User: The target is a thioredoxin family protein from Gammaproteobacteria.

Target sequence: MNKYNLYGSEGCHLCEQALALCLAVLPREQLTEIDIIEQDSVAHETQTLVELYGVHIPVLEKLAQDSSKNIKLFWPFTQAQVEQLSL

Starting binder: NEEIEMAKILPEIKKIKVEFLKEKGIKKKEAQKYIPKTAEFRQKLLDFLEERLRRGEKDVTLKELLEDLKKKMIEKLSEAQRELFDFMERVLN

In silico complex, binder last:
């Protein structure tokens, strides 16, 4: 069951570092990697993922049952911040 | 402290990157050229900031970080990163 989205892009070495940091804390089965350039159809009707997250990647989002309560961590973020998010 | 100095620099970098990407008219193909490289560029500026803070410097400016990058890395920048560097120089001067 997916509880977290990690937004990044191909060729972003910082995004690879962010993935390793997240997997040290979060269960792998709860984390989905999203390439913001290739998966632009997931965005809001008026905004692509590139427009929303392009200046911020890597971005970690915790999904809530009510999407208005989703929490986002914009880079730079630390392992401690990911741990706090998971509680 | 480091959190205060970071809180001053990050919004300034974000503002300039937003303006840069708008000027490039980011579309899917062009996004691949710029997005990964400009994220790495931001990290290099933050690395220089951390280095200066570790030496006890305070009130570090984005101009100073850009000079560090110019002195130490200008020949190592990708094309996309050099375009952002040039854009930042124009904005800050």
């Amino acid at each position: 069951m997916n509880k977290y989205n990690l937004y990044g892009s191909e060729g972003c070495h910082l995004c690879e570092q962010a993935l390793a940091l997240c997997l040290a804390v979060l269960p792998r089965e709860q984390l989905t990697e999203i390439d913001i350039i290739e998966q632009d159809s997931v965005a809001h009707e008026t905004q692509t993922l590139v427009e929303l997250y392009g200046v911020h990647i890597p971005v970690l989002e915790k999904l809530a049952q009510d999407s208005s309560k989703n929490i986002k961590l914009f880079w730079p973020f630390t392992q401690a911040q990911v741990e706090q998010l998971s509680l | 402290n480091e959190e205060i100095e970071m809180a001053k620099i990050l919004p300034e970098i974000k503002k300039i990157k937003v303006e840069f990407l708008k000027e490039k008219g980011i579309k899917k193909k062009e996004a691949q050229k710029y997005i990964p490289k400009t994220a790495e560029f931001r990290q290099k500026l933050l690395d220089f900031l951390e280095e200066r803070l570790r030496r006890g410097e305070k009130d570090v400016t984005l101009k100073e970080l850009l000079e560090d990058l110019k002195k130490k890395m200008i020949e190592k920048l990708s094309e996309a990163q050099r375009e952002l560097f040039d854009f930042m120089e124009r904005v800050l001067n």

Every complex here is a computed model, and every binding outcome is predicted rather than measured. What does the binder substitution V18M do?

Model: Val18, in the binder's first helix, rests against target Val55. With methionine there, computed binding goes down sharply. No reliable complex emerges, perhaps because the long, flexible side chain fits less neatly than a branched one.

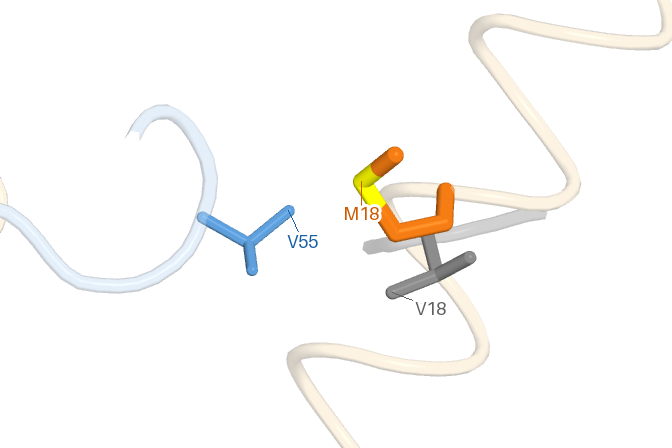
V18M overlaid on the earlier pose near target Val55, with the old side chain gray, the new one orange and the target blue. In every panel, a dashed line is a polar contact in that particular model; only those that persist from model to model count as bonds in the text.

User: What about I35M?

Model: Ile35, in the binder's second helix, lies against target Gly54 and Ile57. This variant is a much poorer predicted binder, and its placement is uncertain. Both side chains are hydrophobic, so shape probably matters here.

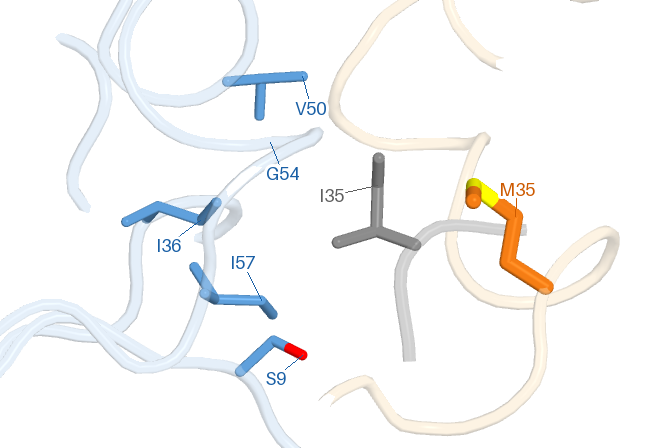
I35M overlaid on the earlier pose, among target Val50, Gly54 and Ile57.

User: How does K28E/P36I/R42Y fare?

Model: Along the binder's second helix, Lys28 touches target Ile37, Pro36 meets target Gly11 and Cys12, and Arg42 hydrogen-bonds to the backbone of target Val55 and Ile57. Computed binding falls steeply, leaving no dependable pose. Tyrosine is unlikely to reproduce arginine's bonds, but any of the substitutions could be responsible.

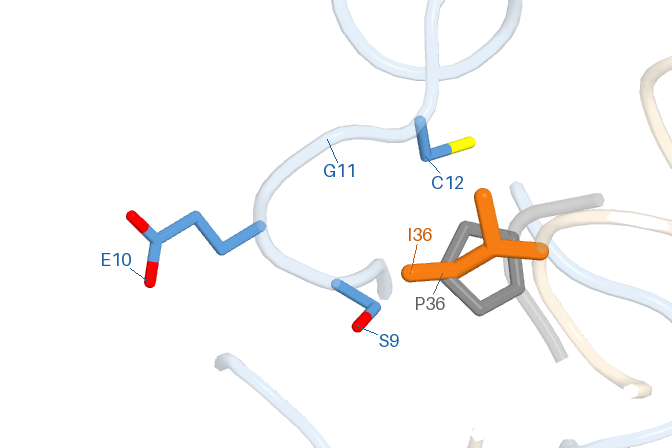
P36I beside target Ser9, Glu10, Gly11 and Cys12.

User: And P36V alone?

Model: Binder Pro36 sits on the target loop at Gly11 and Cys12. Valine makes a poorer predicted binder. It keeps Cys12 but loses Gly11, while binder Ile35 picks up target Val50. Proline's compact ring may follow this loop more closely.

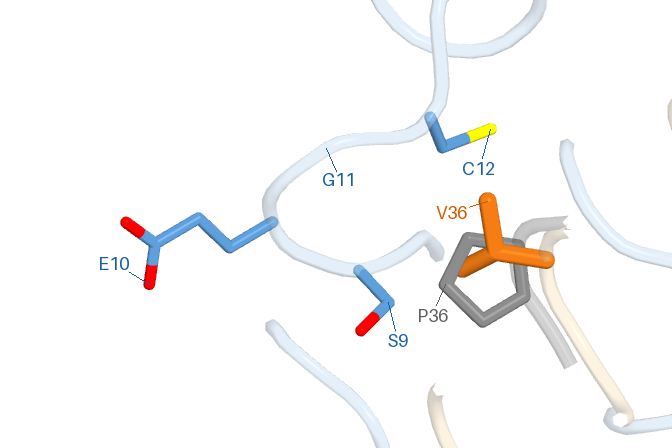
P36V beside the target loop from Ser9 to Cys12.

User: What happens with E40T?

Model: Glu40, in the binder's second helix, touches target His13 and hydrogen-bonds to its backbone. Computed binding drops a long way, with no clear bound arrangement. Threonine may be too short to make that bond.

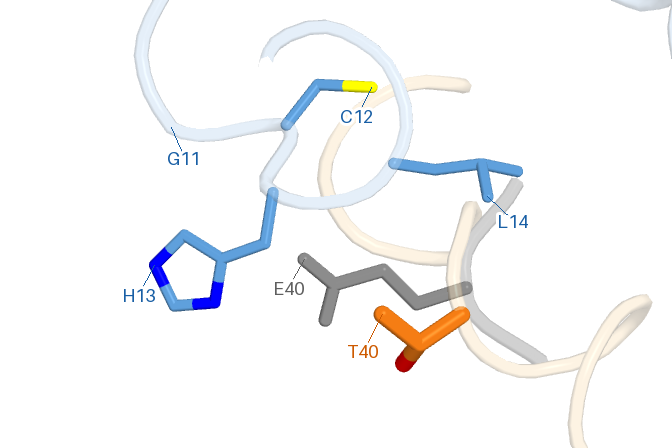
E40T overlaid on the earlier pose, near target Cys12, His13 and Leu14.

User: What does K28R do?

Model: Binder Lys28 leans on target Ile37. The arginine variant is a far poorer predicted binder and cannot be placed reliably. The charge is unchanged, and the contacts do not explain so large a loss.

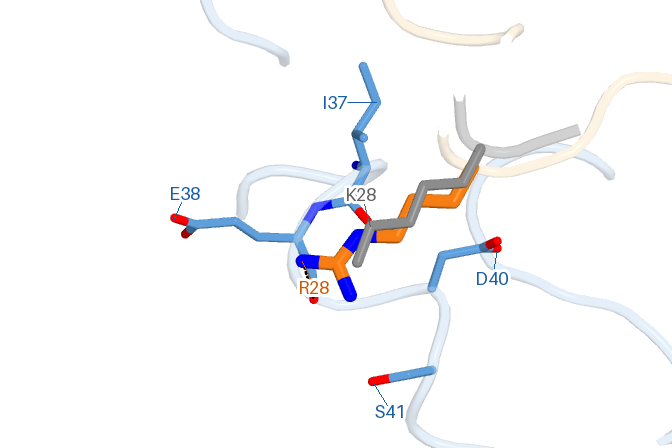
K28R near target Ile37, Glu38 and Asp40.

User: How about L10Y/K17R/A31I?

Model: In the binder's first helix, Leu10 touches target Pro76, and Lys17 lies against target Val55 and hydrogen-bonds to its backbone. Binder Ala31, in the second helix, meets target Ile37 and Val50. Computed binding goes down heavily, and the pose is unresolved. Larger side chains may crowd the interface, though their effects cannot be separated here.

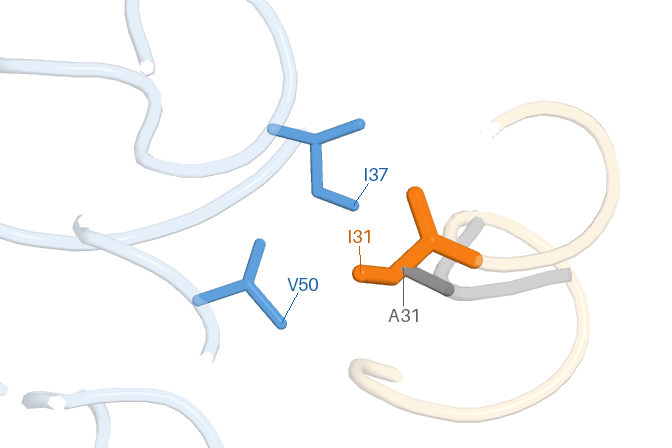
A31I overlaid on the earlier pose, beside target Ile37 and Val50.

User: And L21D/K28I/I35L?

Model: Leu21, in the binder's first helix, only grazes target Val55. Binder Lys28 meets target Ile37, and binder Ile35 meets target Gly54 and Ile57. The result is a much poorer predicted binder with no trustworthy placement. A charge near hydrophobic Val55 could be costly, as could either other change.

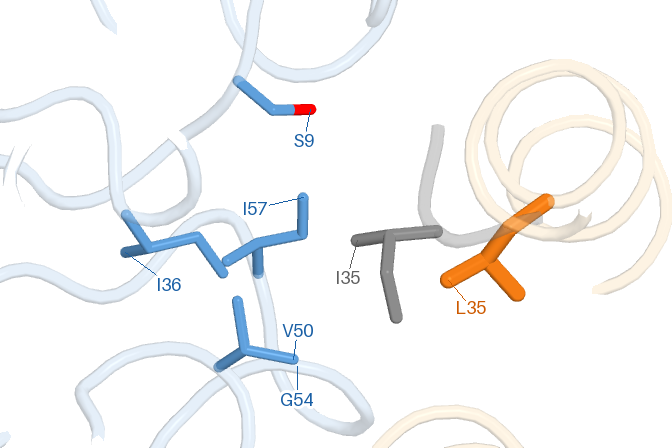
I35L overlaid on the earlier pose, among target Val50, Gly54 and Ile57.

User: What comes of L10R?

Model: Binder Leu10 rests on the ring of target Pro76. Arginine sends computed binding far down, and no convincing complex forms. A charged group probably suits this nonpolar spot badly.

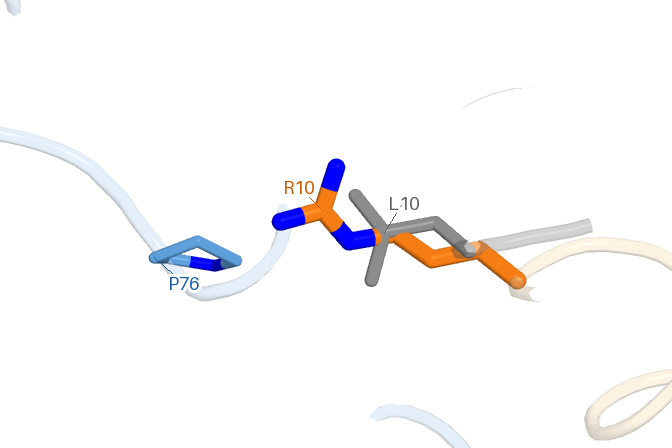
L10R next to target Pro76.

User: What about K14H?

Model: Lys14, in the binder's first helix, touches target His56. Computed binding goes up, making this the best design so far, and K14H is carried forward. Histidine keeps the His56 contact and adds target Val55, so its flat ring may cover this patch better than lysine's flexible chain.

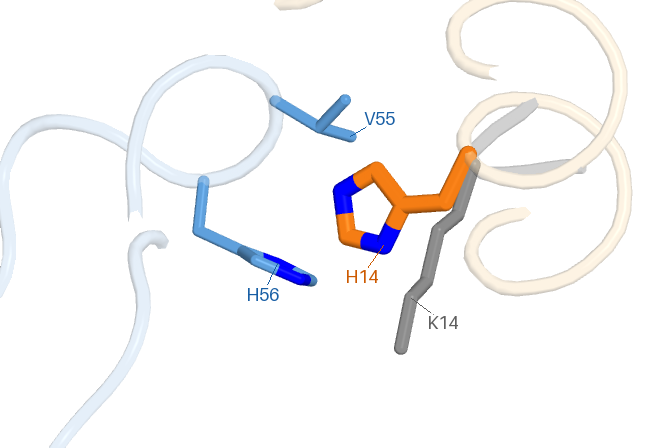
K14H beside target Val55 and His56.

User: On that design, what does A31Y/I35S/Q43Y do?

Model: Binder Ala31 meets target Ile37 and Val50, and binder Ile35 now meets target Val50, Gly54 and Ile57. Further along that helix, Gln43 touches target Leu14 and hydrogen-bonds to target Trp75. This is a far poorer predicted binder, without a settled pose. Serine likely gives up hydrophobic packing, and the tyrosines may be too bulky.

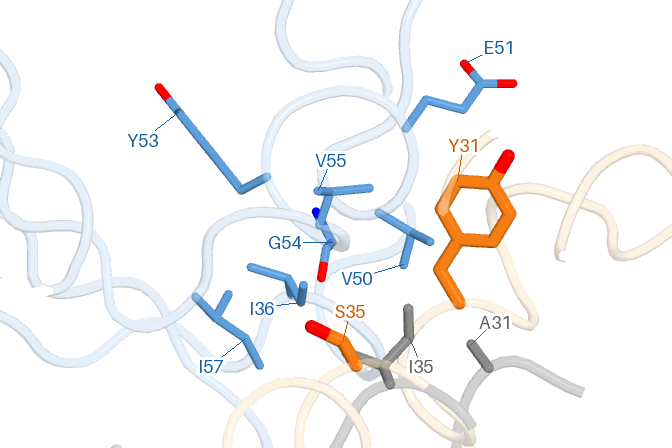
I35S and A31Y overlaid on the earlier pose, near target Val50, Gly54 and Ile57.

User: How does H14Y/K17F/R42K compare?

Model: Binder His14 touches target Val55 and His56. Binder Lys17 and Arg42 both hydrogen-bond to the Val55 backbone, and Arg42 also to that of target Ile57. Computed binding goes down. Tyr14 keeps histidine's contacts, Phe17 touches Val55 without the bond, and Lys42 bonds only to Val55. Binder Leu10 also loses target Pro76, and binder Glu40 its bond to target His13. The thinner hydrogen bonding may contribute.

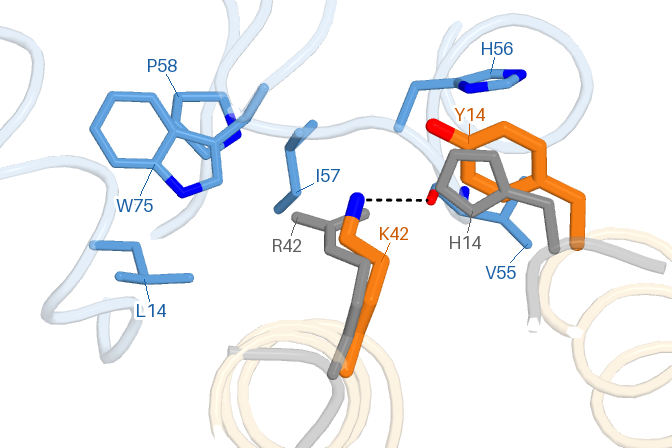
R42K and H14Y near target Val55, His56 and Ile57.

User: And H14I/K17I/R42W?

Model: The same binder residues, His14, Lys17 and Arg42, hold the target stretch from Val55 to Ile57. This time computed binding plunges, and the binder's position is uncertain. Isoleucine side chains cannot hydrogen-bond, and tryptophan probably cannot bridge the backbone as arginine does.

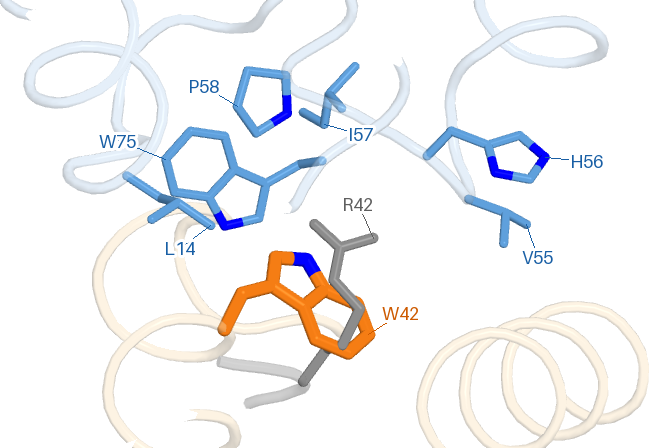
R42W overlaid on the earlier pose, near target Val55, Ile57 and Trp75.

User: What happens with I26L?

Model: Ile26, in the loop between the binder's first two helices, just brushes target Val50. Leucine gives a better predicted binder, so I26L joins K14H in the best design so far. Leu26 makes fuller contact with Val50, plausibly because it branches farther from the backbone.

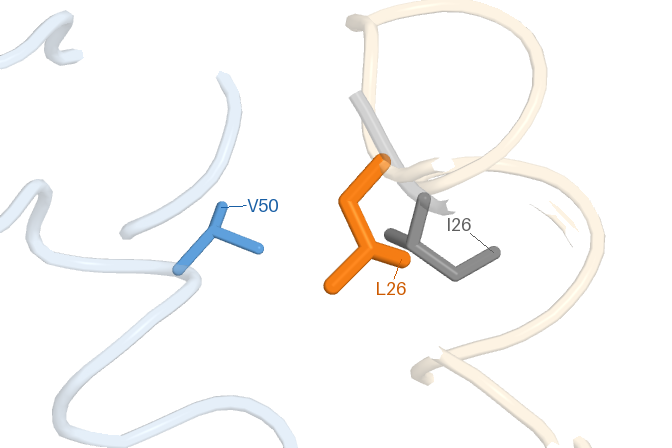
I26L next to target Val50.

User: What about K28I alone?

Model: In this design, binder Lys28 forms a salt bridge with target Glu38. Computed binding goes down sharply. Ile28 touches target Ile37 and Asp40, but binder Leu26 loses target Val50 and binder Glu40 loses its bond to target His13. Removing the charge pair may let the binder shift.

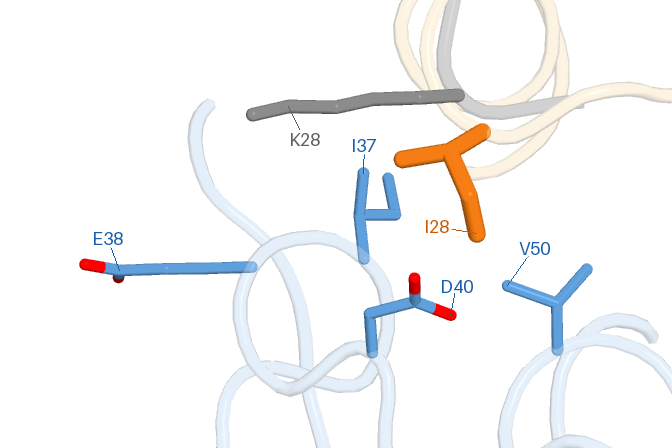
K28I near target Ile37, Glu38, Asp40 and Val50.

User: How does L10P fare?

Model: Binder Leu10 still contacts target Pro76. Proline makes a much poorer predicted binder, with no reliable pose. It is shorter and lacks a backbone NH, so it may both lose the contact and distort the first helix.

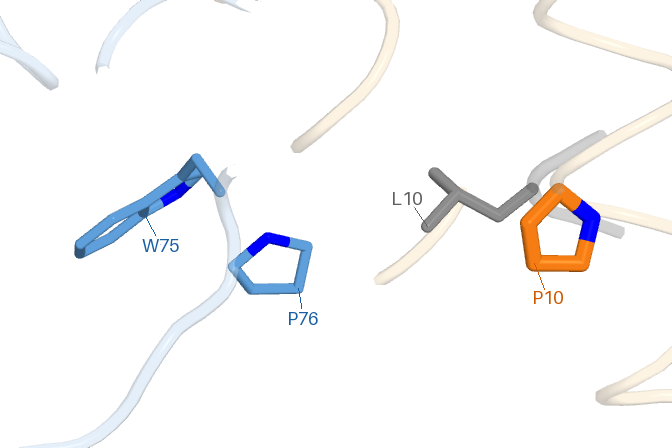
L10P near target Trp75 and Pro76.

User: And L10Y alone?

Model: This puts an aromatic ring where binder Leu10 meets target Pro76. Computed binding falls steeply, and the complex is ill defined. Together with arginine and proline, this suggests that the position prefers a medium-sized, helix-friendly hydrophobic residue.

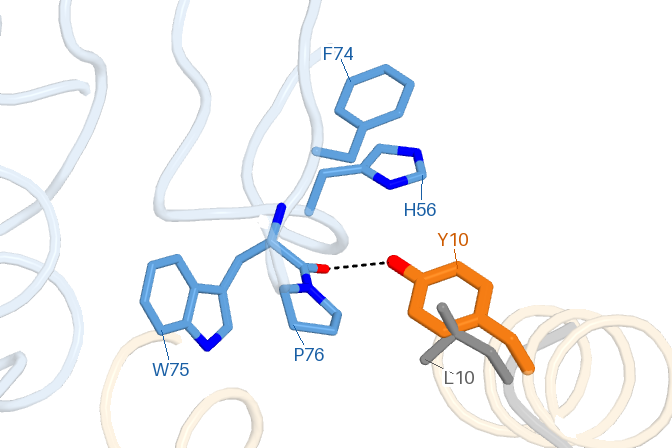
L10Y near target His56, Phe74, Trp75 and Pro76.

User: What does E40Y/R42L/Q43V do?

Model: All three binder residues make hydrogen bonds: Glu40 to target His13, Arg42 to target Val55 and Ile57, and Gln43 to target Trp75. The variant is a far poorer predicted binder and has no dependable placement. Stripping these polar links together is the likely cause.

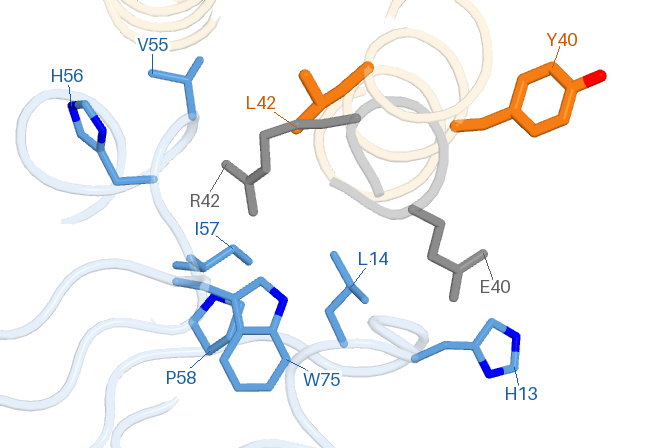
R42L and E40Y near target His13, Val55, Ile57 and Trp75.

User: How about K17F/V18L/Q32K?

Model: Binder Lys17 and Val18 touch target Val55, with Lys17 also bonding to its backbone. Gln32, in the binder's second helix, touches target Ile37. Computed binding goes up, and all three substitutions are kept. Phe17 and Leu18 lie against Val55, while Lys32 retains Ile37 and adds a salt bridge to target Glu38.

Elsewhere, binder Leu26 gains target Glu51, and binder Lys28 settles against target Ile37 and Glu38. Binder Leu10, Ile35 and Pro36 lose target Pro76, Gly54 and Cys12, respectively. The new charge pair and larger hydrophobic groups may outweigh those losses, but no single substitution can be credited.

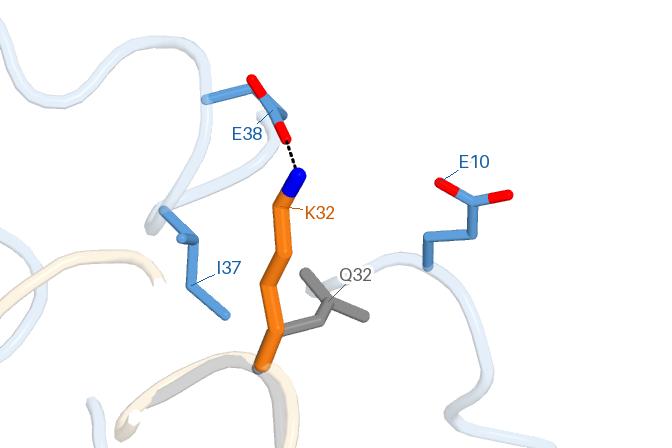
Q32K near target Glu10, Ile37 and Glu38.

User: Which design is best overall?

Model: The one carrying K14H/K17F/V18L/I26L/Q32K. It is a far better predicted binder than the start, and its interface is modeled with confidence.

Final binder: NEEIEMAKILPEIHKIFLEFLKEKGLKKKEAKKYIPKTAEFRQKLLDFLEERLRRGEKDVTLKELLEDLKKKMIEKLSEAQRELFDFMERVLN

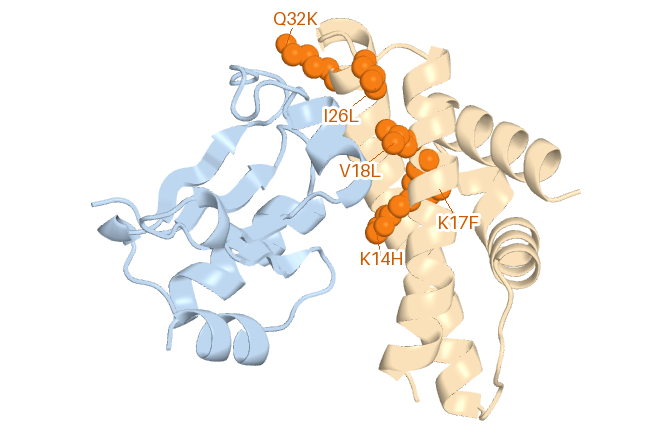
The whole final complex, with the target pale blue, the binder pale orange and side chains that differ from the start as orange spheres.

User: What does this target want from a binder?

Model: The predictions favor well-shaped hydrophobic packing supported by specific polar contacts. Target Val55 is covered by rings and a branched side chain from binder His14, Phe17 and Leu18, with His14 also reaching target His56. Target Val50 takes binder Leu26, the small Ala31 and the branched Ile35, the last two also meeting target Ile37. Of the retained substitutions, only K14H and I26L show a predicted benefit on their own.

On the polar side, the models favor lysines at binder positions 28 and 32 facing target Glu38. Binder Arg42 bridges the backbone of target Val55 and Ile57, and binder Gln43 bonds to target Trp75, though both are only varied alongside other changes. Binder Pro36 fits against target Gly11, and binder Leu46 against target Pro76. The predictions also favor keeping binder Leu10 and Glu40: neither is among the final contacts, but replacing either is very costly in earlier designs.

They argue against methionine at binder position 18 or 35, arginine or isoleucine at 28, valine at 36, and arginine, proline or tyrosine at 10, as well as against removing several hydrogen-bonding side chains at once. Matching charge or hydrophobicity alone does not preserve computed binding here, so shape and reach appear to matter too.